How can a binder grip a patch made mostly of loops, where oily side chains and prolines sit beside charged residues and exposed backbone? It has to cover the nonpolar surface while leaving the polar groups with partners or with water. That was the problem posed by this site on a DUF7668 domain-containing protein from Sphingomonas.

The target sequence: MTPDAIEKVVFRLLEALADGEYATAIRKCSNSRLTADDLDRTISIYGRTIIKPPLHLFEHLDCVAIQGRADPAWSVRAPLWTLEEGRSDLTLELTVTEVNRSLFTEIDDLKVM

The starting binder, a nanobody: QVQLVESGGGSVQAGGSLRLSCAASGNLLSVLIYGWFRQAPGKEREGVAALSWDGRSTYYADSVKGRFTVSLDNAKNTVYLQMNSLKPEDTALYYCAAVPPNLPPGGFRPESYAYWGQGTQVTVSA

Folding the sequences together gives this model.
Amino acid sequence: MTPDAIEKVVFRLLEALADGEYATAIRKCSNSRLTADDLDRTISIYGRTIIKPPLHLFEHLDCVAIQGRADPAWSVRAPLWTLEEGRSDLTLELTVTEVNRSLFTEIDDLKVM
Amino acid sequence: QVQLVESGGGSVQAGGSLRLSCAASGNLLSVLIYGWFRQAPGKEREGVAALSWDGRSTYYADSVKGRFTVSLDNAKNTVYLQMNSLKPEDTALYYCAAVPPNLPPGGFRPESYAYWGQGTQVTVSA
Repeated sequence: MTPDAIEKVVFRLLEALADGEYATAIRKCSNSRLTADDLDRTISIYGRTIIKPPLHLFEHLDCVAIQGRADPAWSVRAPLWTLEEGRSDLTLELTVTEVNRSLFTEIDDLKVM
Repeated sequence: QVQLVESGGGSVQAGGSLRLSCAASGNLLSVLIYGWFRQAPGKEREGVAALSWDGRSTYYADSVKGRFTVSLDNAKNTVYLQMNSLKPEDTALYYCAAVPPNLPPGGFRPESYAYWGQGTQVTVSA
């Protein structure tokens, strides 16, 4: 699995969040522990203007390989981006699994780190 | 590695309008936010407006809100500041600036901006 593949998946998710398209963000994932309403509420309470992430996104991700899995998998922490503060403490947590050269993404949490 | 060049400054009577341009070139992938700042003689540089790199989100200082509009023309890599209902207190040297993703957040704090233009003068007479 290349950094480019993880970066592309995360970019599309963050882009959807910046556009306020929470149901779209959920649909882009194989699974999610959060609903679209959970995402909306968390972002609304945070109270900043979410913007599209920078194009060189991977260098801002925290990706850690998950050991002991049948398929390669990574825990990914992706900061959101805001107009007011740039990179945000509000962080999207994902599990990304590679199965038959396809990426399967689960939203695990959205929280302040 | 990002160059910013302002133009469009000049003299105008109170109530008038001007449009400033900021041509951006170089490694634009390292720009997260464009900003406009201004500095009047004897005063500290202050933030005027900010714009996300994709042009969809904007922020304005209270003193200019409703009168100034910031925008981006992606085809020309040019940031604009449309200034309407100008007042003598808007007289200043206006700077275009840009924030890369790796600097601390700061809103209108000048230290968050890594790239600066040379400035363009705006003079508003009573």

All structures and binding outcomes here were computational predictions, and none was measured. Residues are numbered sequentially along each chain, not by an antibody scheme, and every edit was to the binder.

At the start, the binder's CDR1 placed Leu32 against the target's Ile51, Trp81 and Gly86. Its CDR2 met the target stretch from Ile51 to Leu55, and its CDR3 reached from the target's Pro54 to Glu85.

The first candidate combined Leu29 to Arg in CDR1 with Asp54 to Asn in CDR2. Think of the pair as a large downgrade to predicted binding. Leu29 had rested on the target's His56, and Asp54 had formed a salt bridge with its Lys52. The variant had no reliable placement, and neither edit could be blamed alone.

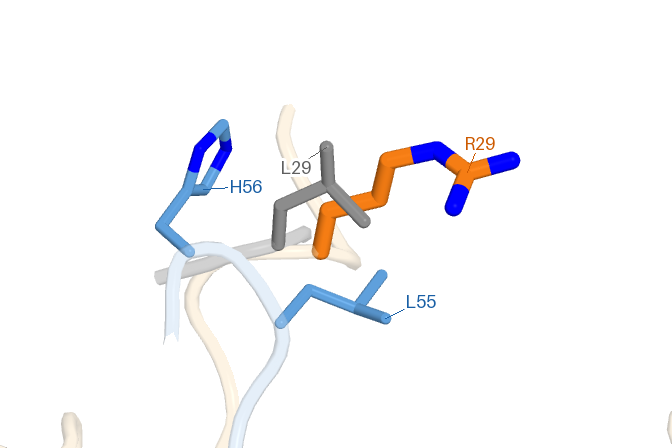
Leu29 to Arg near the target's Leu55 and His56, with the old side chain gray, the new one orange and target residues blue. Dashes in these pictures mark polar contacts in a single prediction; a bond that most other predictions lack is treated as absent in the text.

Next came Trp53 to Glu in CDR2, which appeared to impair modeled binding severely. The tryptophan had lain against the target's Lys52, Pro53 and Leu55 and hydrogen-bonded to the backbone there. No dependable pose emerged, plausibly because a carboxylate cannot replace a broad aromatic surface.

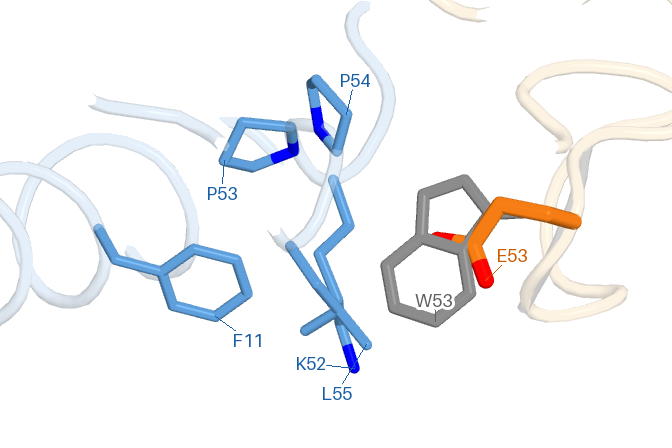
Trp53 to Glu, laid onto the earlier pose, with the target's Lys52, Pro53, Pro54 and Leu55.

Carrying Ile33 to Ala in CDR1 and Asn102 to Asp in CDR3, the predicted complex looked far less stable than the working design. Ile33 had touched the target's Leu83, while Asn102 had no steady partner. Lost nonpolar bulk or added charge could have been responsible, but the pose was too uncertain to say.

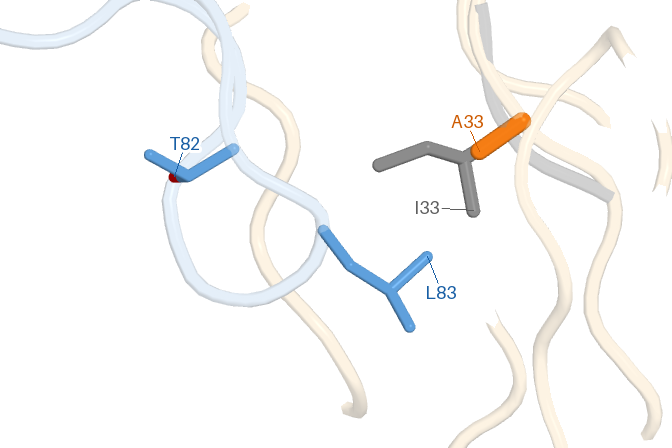
Ile33 to Ala, laid onto the earlier pose, near the target's Thr82 and Leu83.

Think of Pro101 to Ser, in CDR3, as a downgrade in predicted affinity. The proline had contacted both Pro54 and Trp81 of the target, whereas serine kept only Pro54. Proline rings sit well against aromatic faces and stiffen loops, and either property may have been missed.

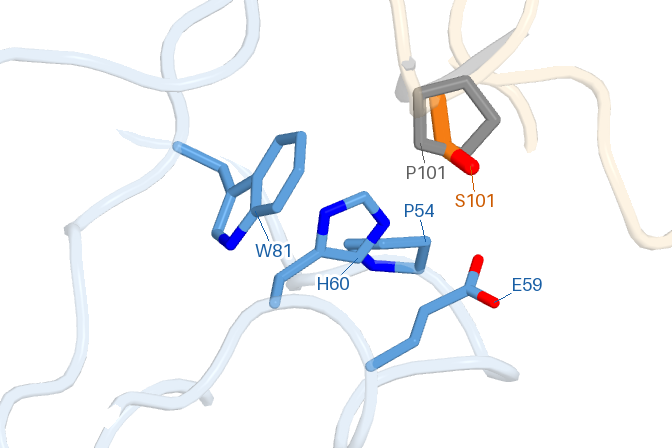
Pro101 to Ser among the target's Pro54, Glu59, His60 and Trp81.

The next candidate, Ser52 to Phe in CDR2, appeared to weaken computed binding greatly. Serine had fitted against the target's Ile51, and the variant could not be placed with confidence. The space was probably too tight for a ring.

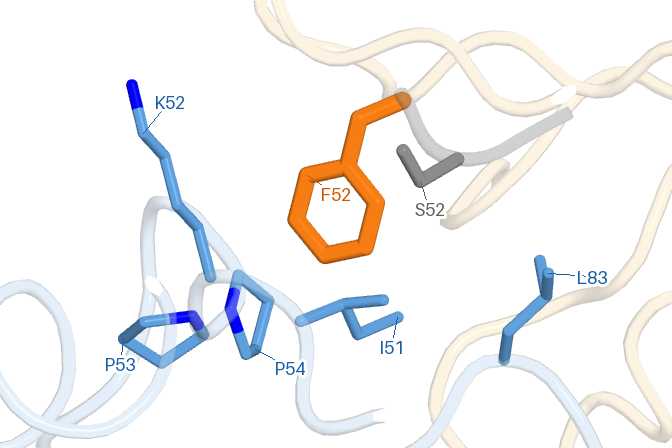
Ser52 to Phe near the target's Ile51, Lys52 and Leu83.

With Tyr59 changed to Met in CDR2, the modeled complex appeared more stable, and this became the working design. Both side chains touched the target's Leu83, but now the binder's Ser57 did too, and its Gly107 gained a backbone hydrogen bond to that leucine. Flexible methionine may have let the neighboring loops settle closer.

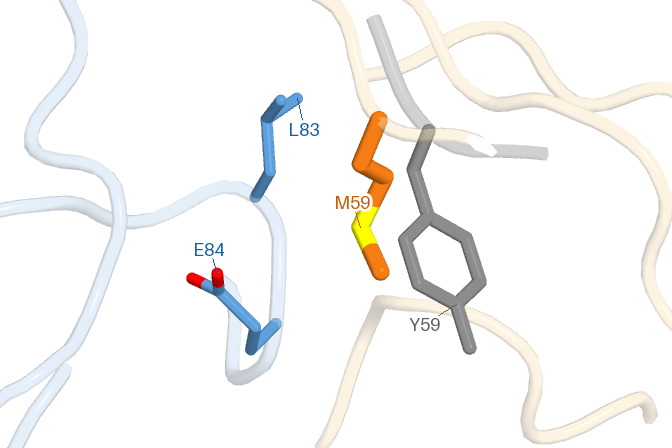
Tyr59 to Met beside the target's Leu83 and Glu84.

Think of Trp53 to Asp as a step down in predicted binding. Aspartate formed a salt bridge with the target's Lys52, but the tryptophan's contacts vanished and the pose shifted. The binder's Leu32 left Ile51, Trp81 and Gly86 for Lys52, while its Pro101 reached the target's Leu55. The new contacts apparently did not repay the loss.

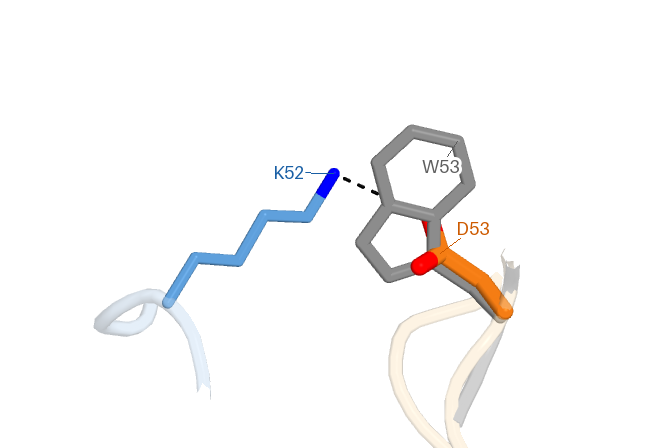
Trp53 to Asp near the target's Lys52, with the old binder laid onto the new pose.

Ser57 to Leu, in CDR2, was modeled next and appeared to impair binding sharply. Serine had touched the target's Leu83, whereas leucine met its Thr49 and Ile51. The contacts alone did not explain so large a drop, though the extra bulk may have fitted poorly.

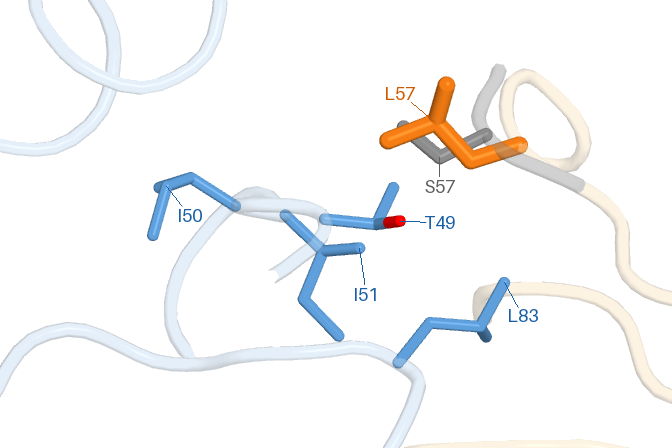
Ser57 to Leu among the target's Thr49, Ile51 and Leu83.

Carrying Leu29 to His and, in CDR2, Thr58 to Ala, the complex was predicted to be more stable, and both edits were kept. Leu29 had by then only grazed the target's Leu55 and His56, while histidine settled against Leu55. Binder position 58 still just brushed the target's Leu83. The firmer histidine contact may have helped, although neither edit was tested alone. The gain came even though the binder's Asp54 lost its salt bridge.

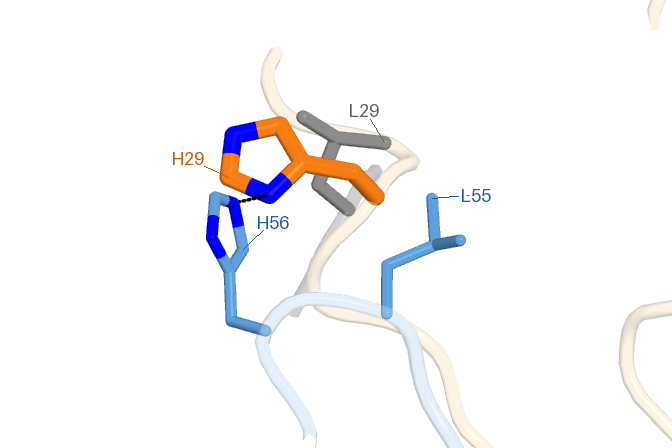
Leu29 to His beside the target's Leu55 and His56.

Think of Leu32 to Tyr, together with Arg109 to His in CDR3, as a major downgrade to expected binding. Tyrosine hydrogen-bonded to the backbone of the target's Lys52 and reached Pro53, but gave up Gly86. The binder's Trp53 lost its hold on that same Pro53, suggesting that the new ring crowded it. Asp54 regained its salt bridge, and binder position 109 still only skimmed the target's Glu84.

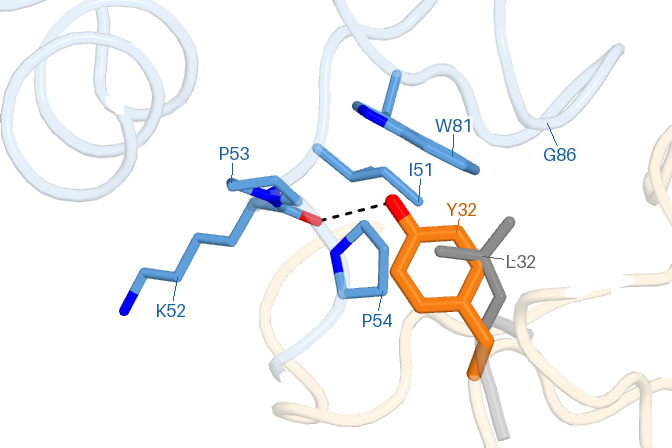
Leu32 to Tyr among the target's Ile51, Lys52, Pro53, Trp81 and Gly86.

Another candidate modeled Pro101 to Asn, which appeared to reduce binding. Like serine, asparagine kept the target's Pro54 and lost its Trp81, again pointing to the value of the proline ring.

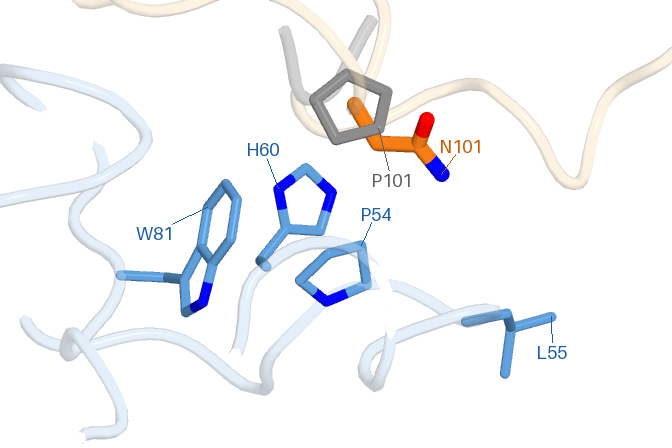
Pro101 to Asn near the target's Pro54, Leu55, His60 and Trp81.

With Pro105 to Gly and Arg109 to Gly, both in CDR3, the computed complex appeared far more stable, and it became the working design. Pro105 had only brushed the target's Glu85, whereas Gly105 made backbone hydrogen bonds with Glu85 and Gly86. Binder position 109 lost its faint contact with the target's Glu84. Glycine offers a backbone NH that proline lacks and permits unusual turns, so the loop may have fitted more closely. The credit belonged to the pair.

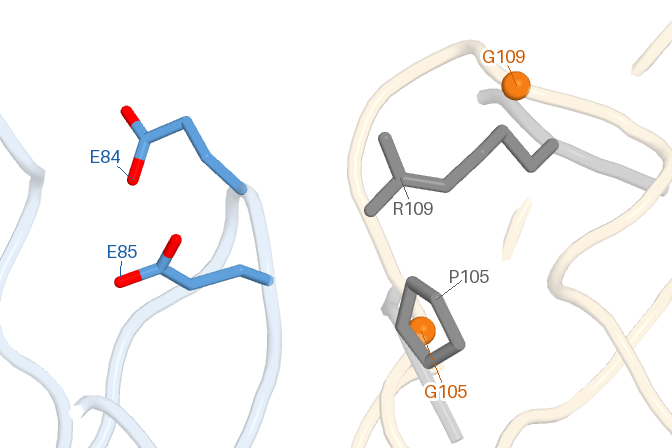
Pro105 to Gly and Arg109 to Gly near the target's Glu84 and Glu85.

Think of Gly107 to Asn, in the same loop, as a setback for predicted binding. Asparagine touched the target's Glu84 but forfeited the backbone hydrogen bond to Leu83. The binder's Gly105 also lost its bond to Gly86, and its Ser57 left Leu83. A side chain here seemed to disturb the backbone pairing.

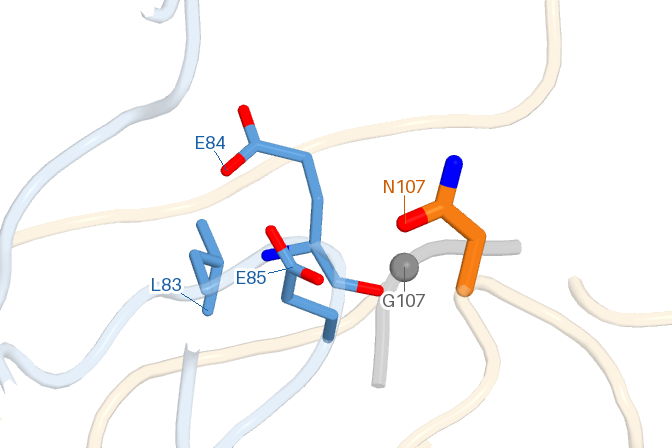
Gly107 to Asn beside the target's Leu83, Glu84 and Glu85.

Leu32 to Trp appeared, when modeled, to impair binding heavily. The larger ring kept the target's Ile51, Pro54 and Trp81 but lost Gly86, and the binder's Trp53 came away from Pro53 and Leu55. This echoed the tyrosine result with a single edit, strengthening the case for crowding.

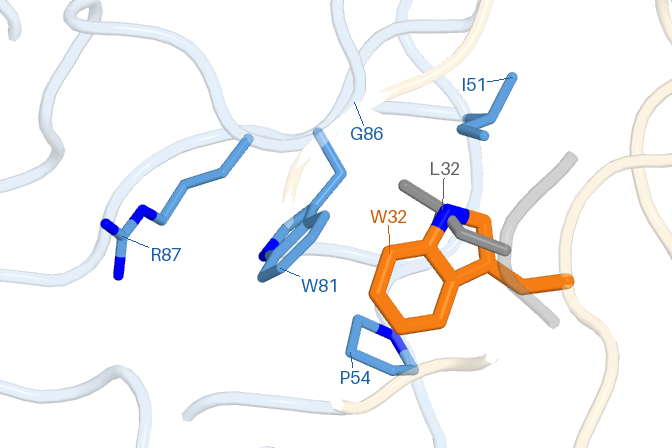
Leu32 to Trp among the target's Ile51, Pro54, Trp81 and Gly86.

Carrying Trp53 to Ser and Pro101 to Val, the predicted complex looked less stable than the working design. Ser53 had no lasting contact where tryptophan had spanned the target's Lys52 to Leu55. Val101, though nonpolar, missed the target's Trp81, and the binder's Leu32 and Asp54 lost contact with Pro54 and Lys52, respectively. Either edit could have contributed.

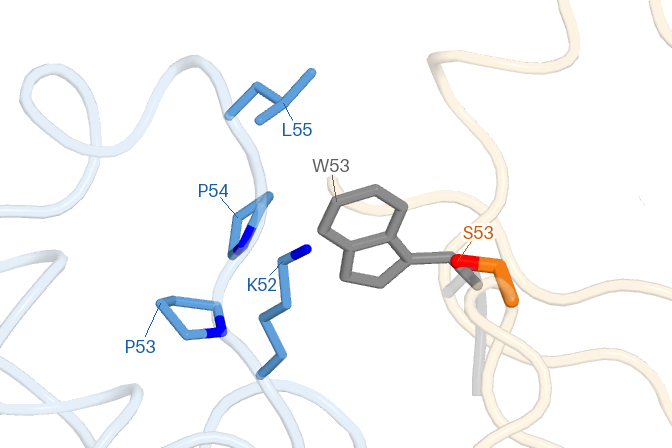
Trp53 to Ser near the target's Lys52, Pro53, Pro54 and Leu55.

Think of Pro101 to Ser plus Gly107 to His as a large loss in computed binding. Ser101 again missed the target's Trp81. His107 traded the backbone bond with the target's Leu83 for contact with Glu84, and the binder's Gly105 let go of Gly86. The penalties probably added up.

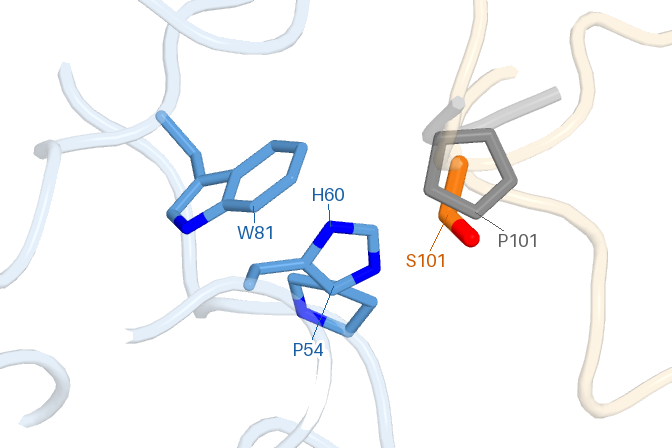
Pro101 to Ser near the target's Pro54, His60 and Trp81.

Trp53 to Asp was then modeled with Gly107 to Asn, and the pair appeared to weaken binding greatly. This time Asp53 found no steady partner, and Asn107 scarcely reached the target's Glu84. The binder's backbone bonds to Leu83 and Gly86 disappeared, and a new contact between its Ile33 and the target's Ile51 apparently could not compensate.

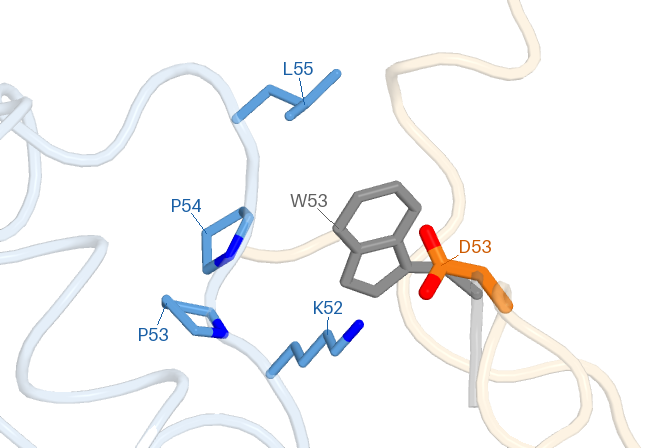
Trp53 to Asp near the target's Lys52, Pro53, Pro54 and Leu55.

With Arg56 changed to Lys in CDR2, the predicted complex appeared about as stable as the working design, which kept its arginine. Lysine did not maintain the salt bridge to the target's Asp19, suggesting that this ion pair contributed little.

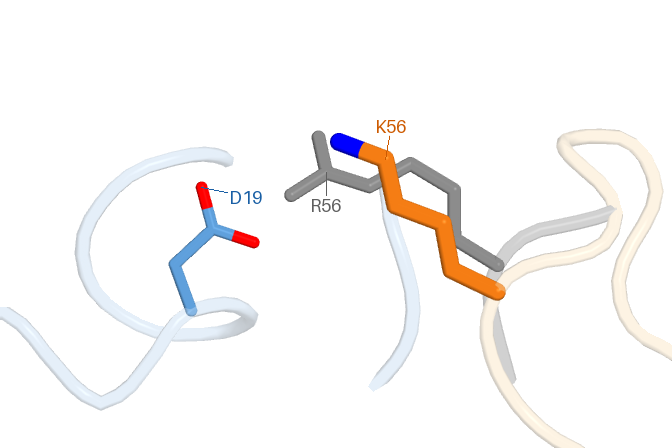
Arg56 to Lys near the target's Asp19.

The best design overall carried Leu29 to His, Thr58 to Ala, Tyr59 to Met, Pro105 to Gly and Arg109 to Gly. It was predicted to bind far better than the starting nanobody, with a confidently modeled interface.

Its sequence: QVQLVESGGGSVQAGGSLRLSCAASGNLHSVLIYGWFRQAPGKEREGVAALSWDGRSAMYADSVKGRFTVSLDNAKNTVYLQMNSLKPEDTALYYCAAVPPNLPGGGFGPESYAYWGQGTQVTVSA

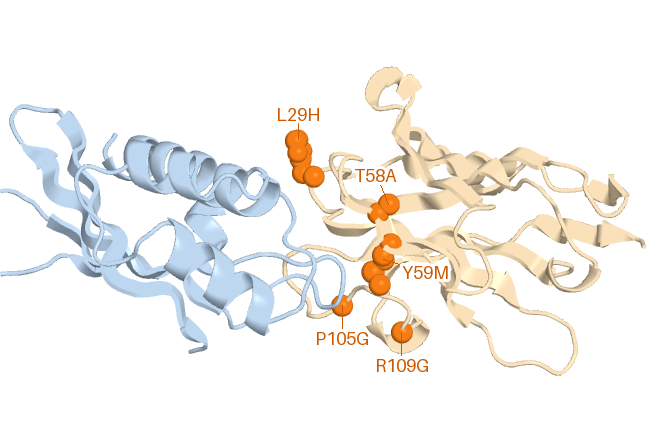
The final complex, with the target pale blue, the binder pale orange and side chains that differ from the start as orange spheres.

The predictions favored a binder that covered the target's nonpolar loop surfaces with closely sized side chains. That meant tryptophan at binder position 53 along the target's Lys52 to Leu55, leucine at 32 between Ile51 and Trp81, and proline at 101 against Pro54 and Trp81. Around the target's Leu83, they favored methionine at 59, alongside the retained Ile33 and Ser57. Glycines at 105 and 107 supported backbone pairing with the target's Leu83, Glu85 and Gly86. His29 with Ala58, and Gly109 with Gly105, were supported only as pairs.

The predictions disfavored aromatic rings at binder position 32, bulk at 52 or 57, acidic or small residues at 53, and the replacements tried for Pro101 and Gly107. Salt bridges to the target's Asp19 and Lys52 seemed to matter less than shape and backbone hydrogen bonding.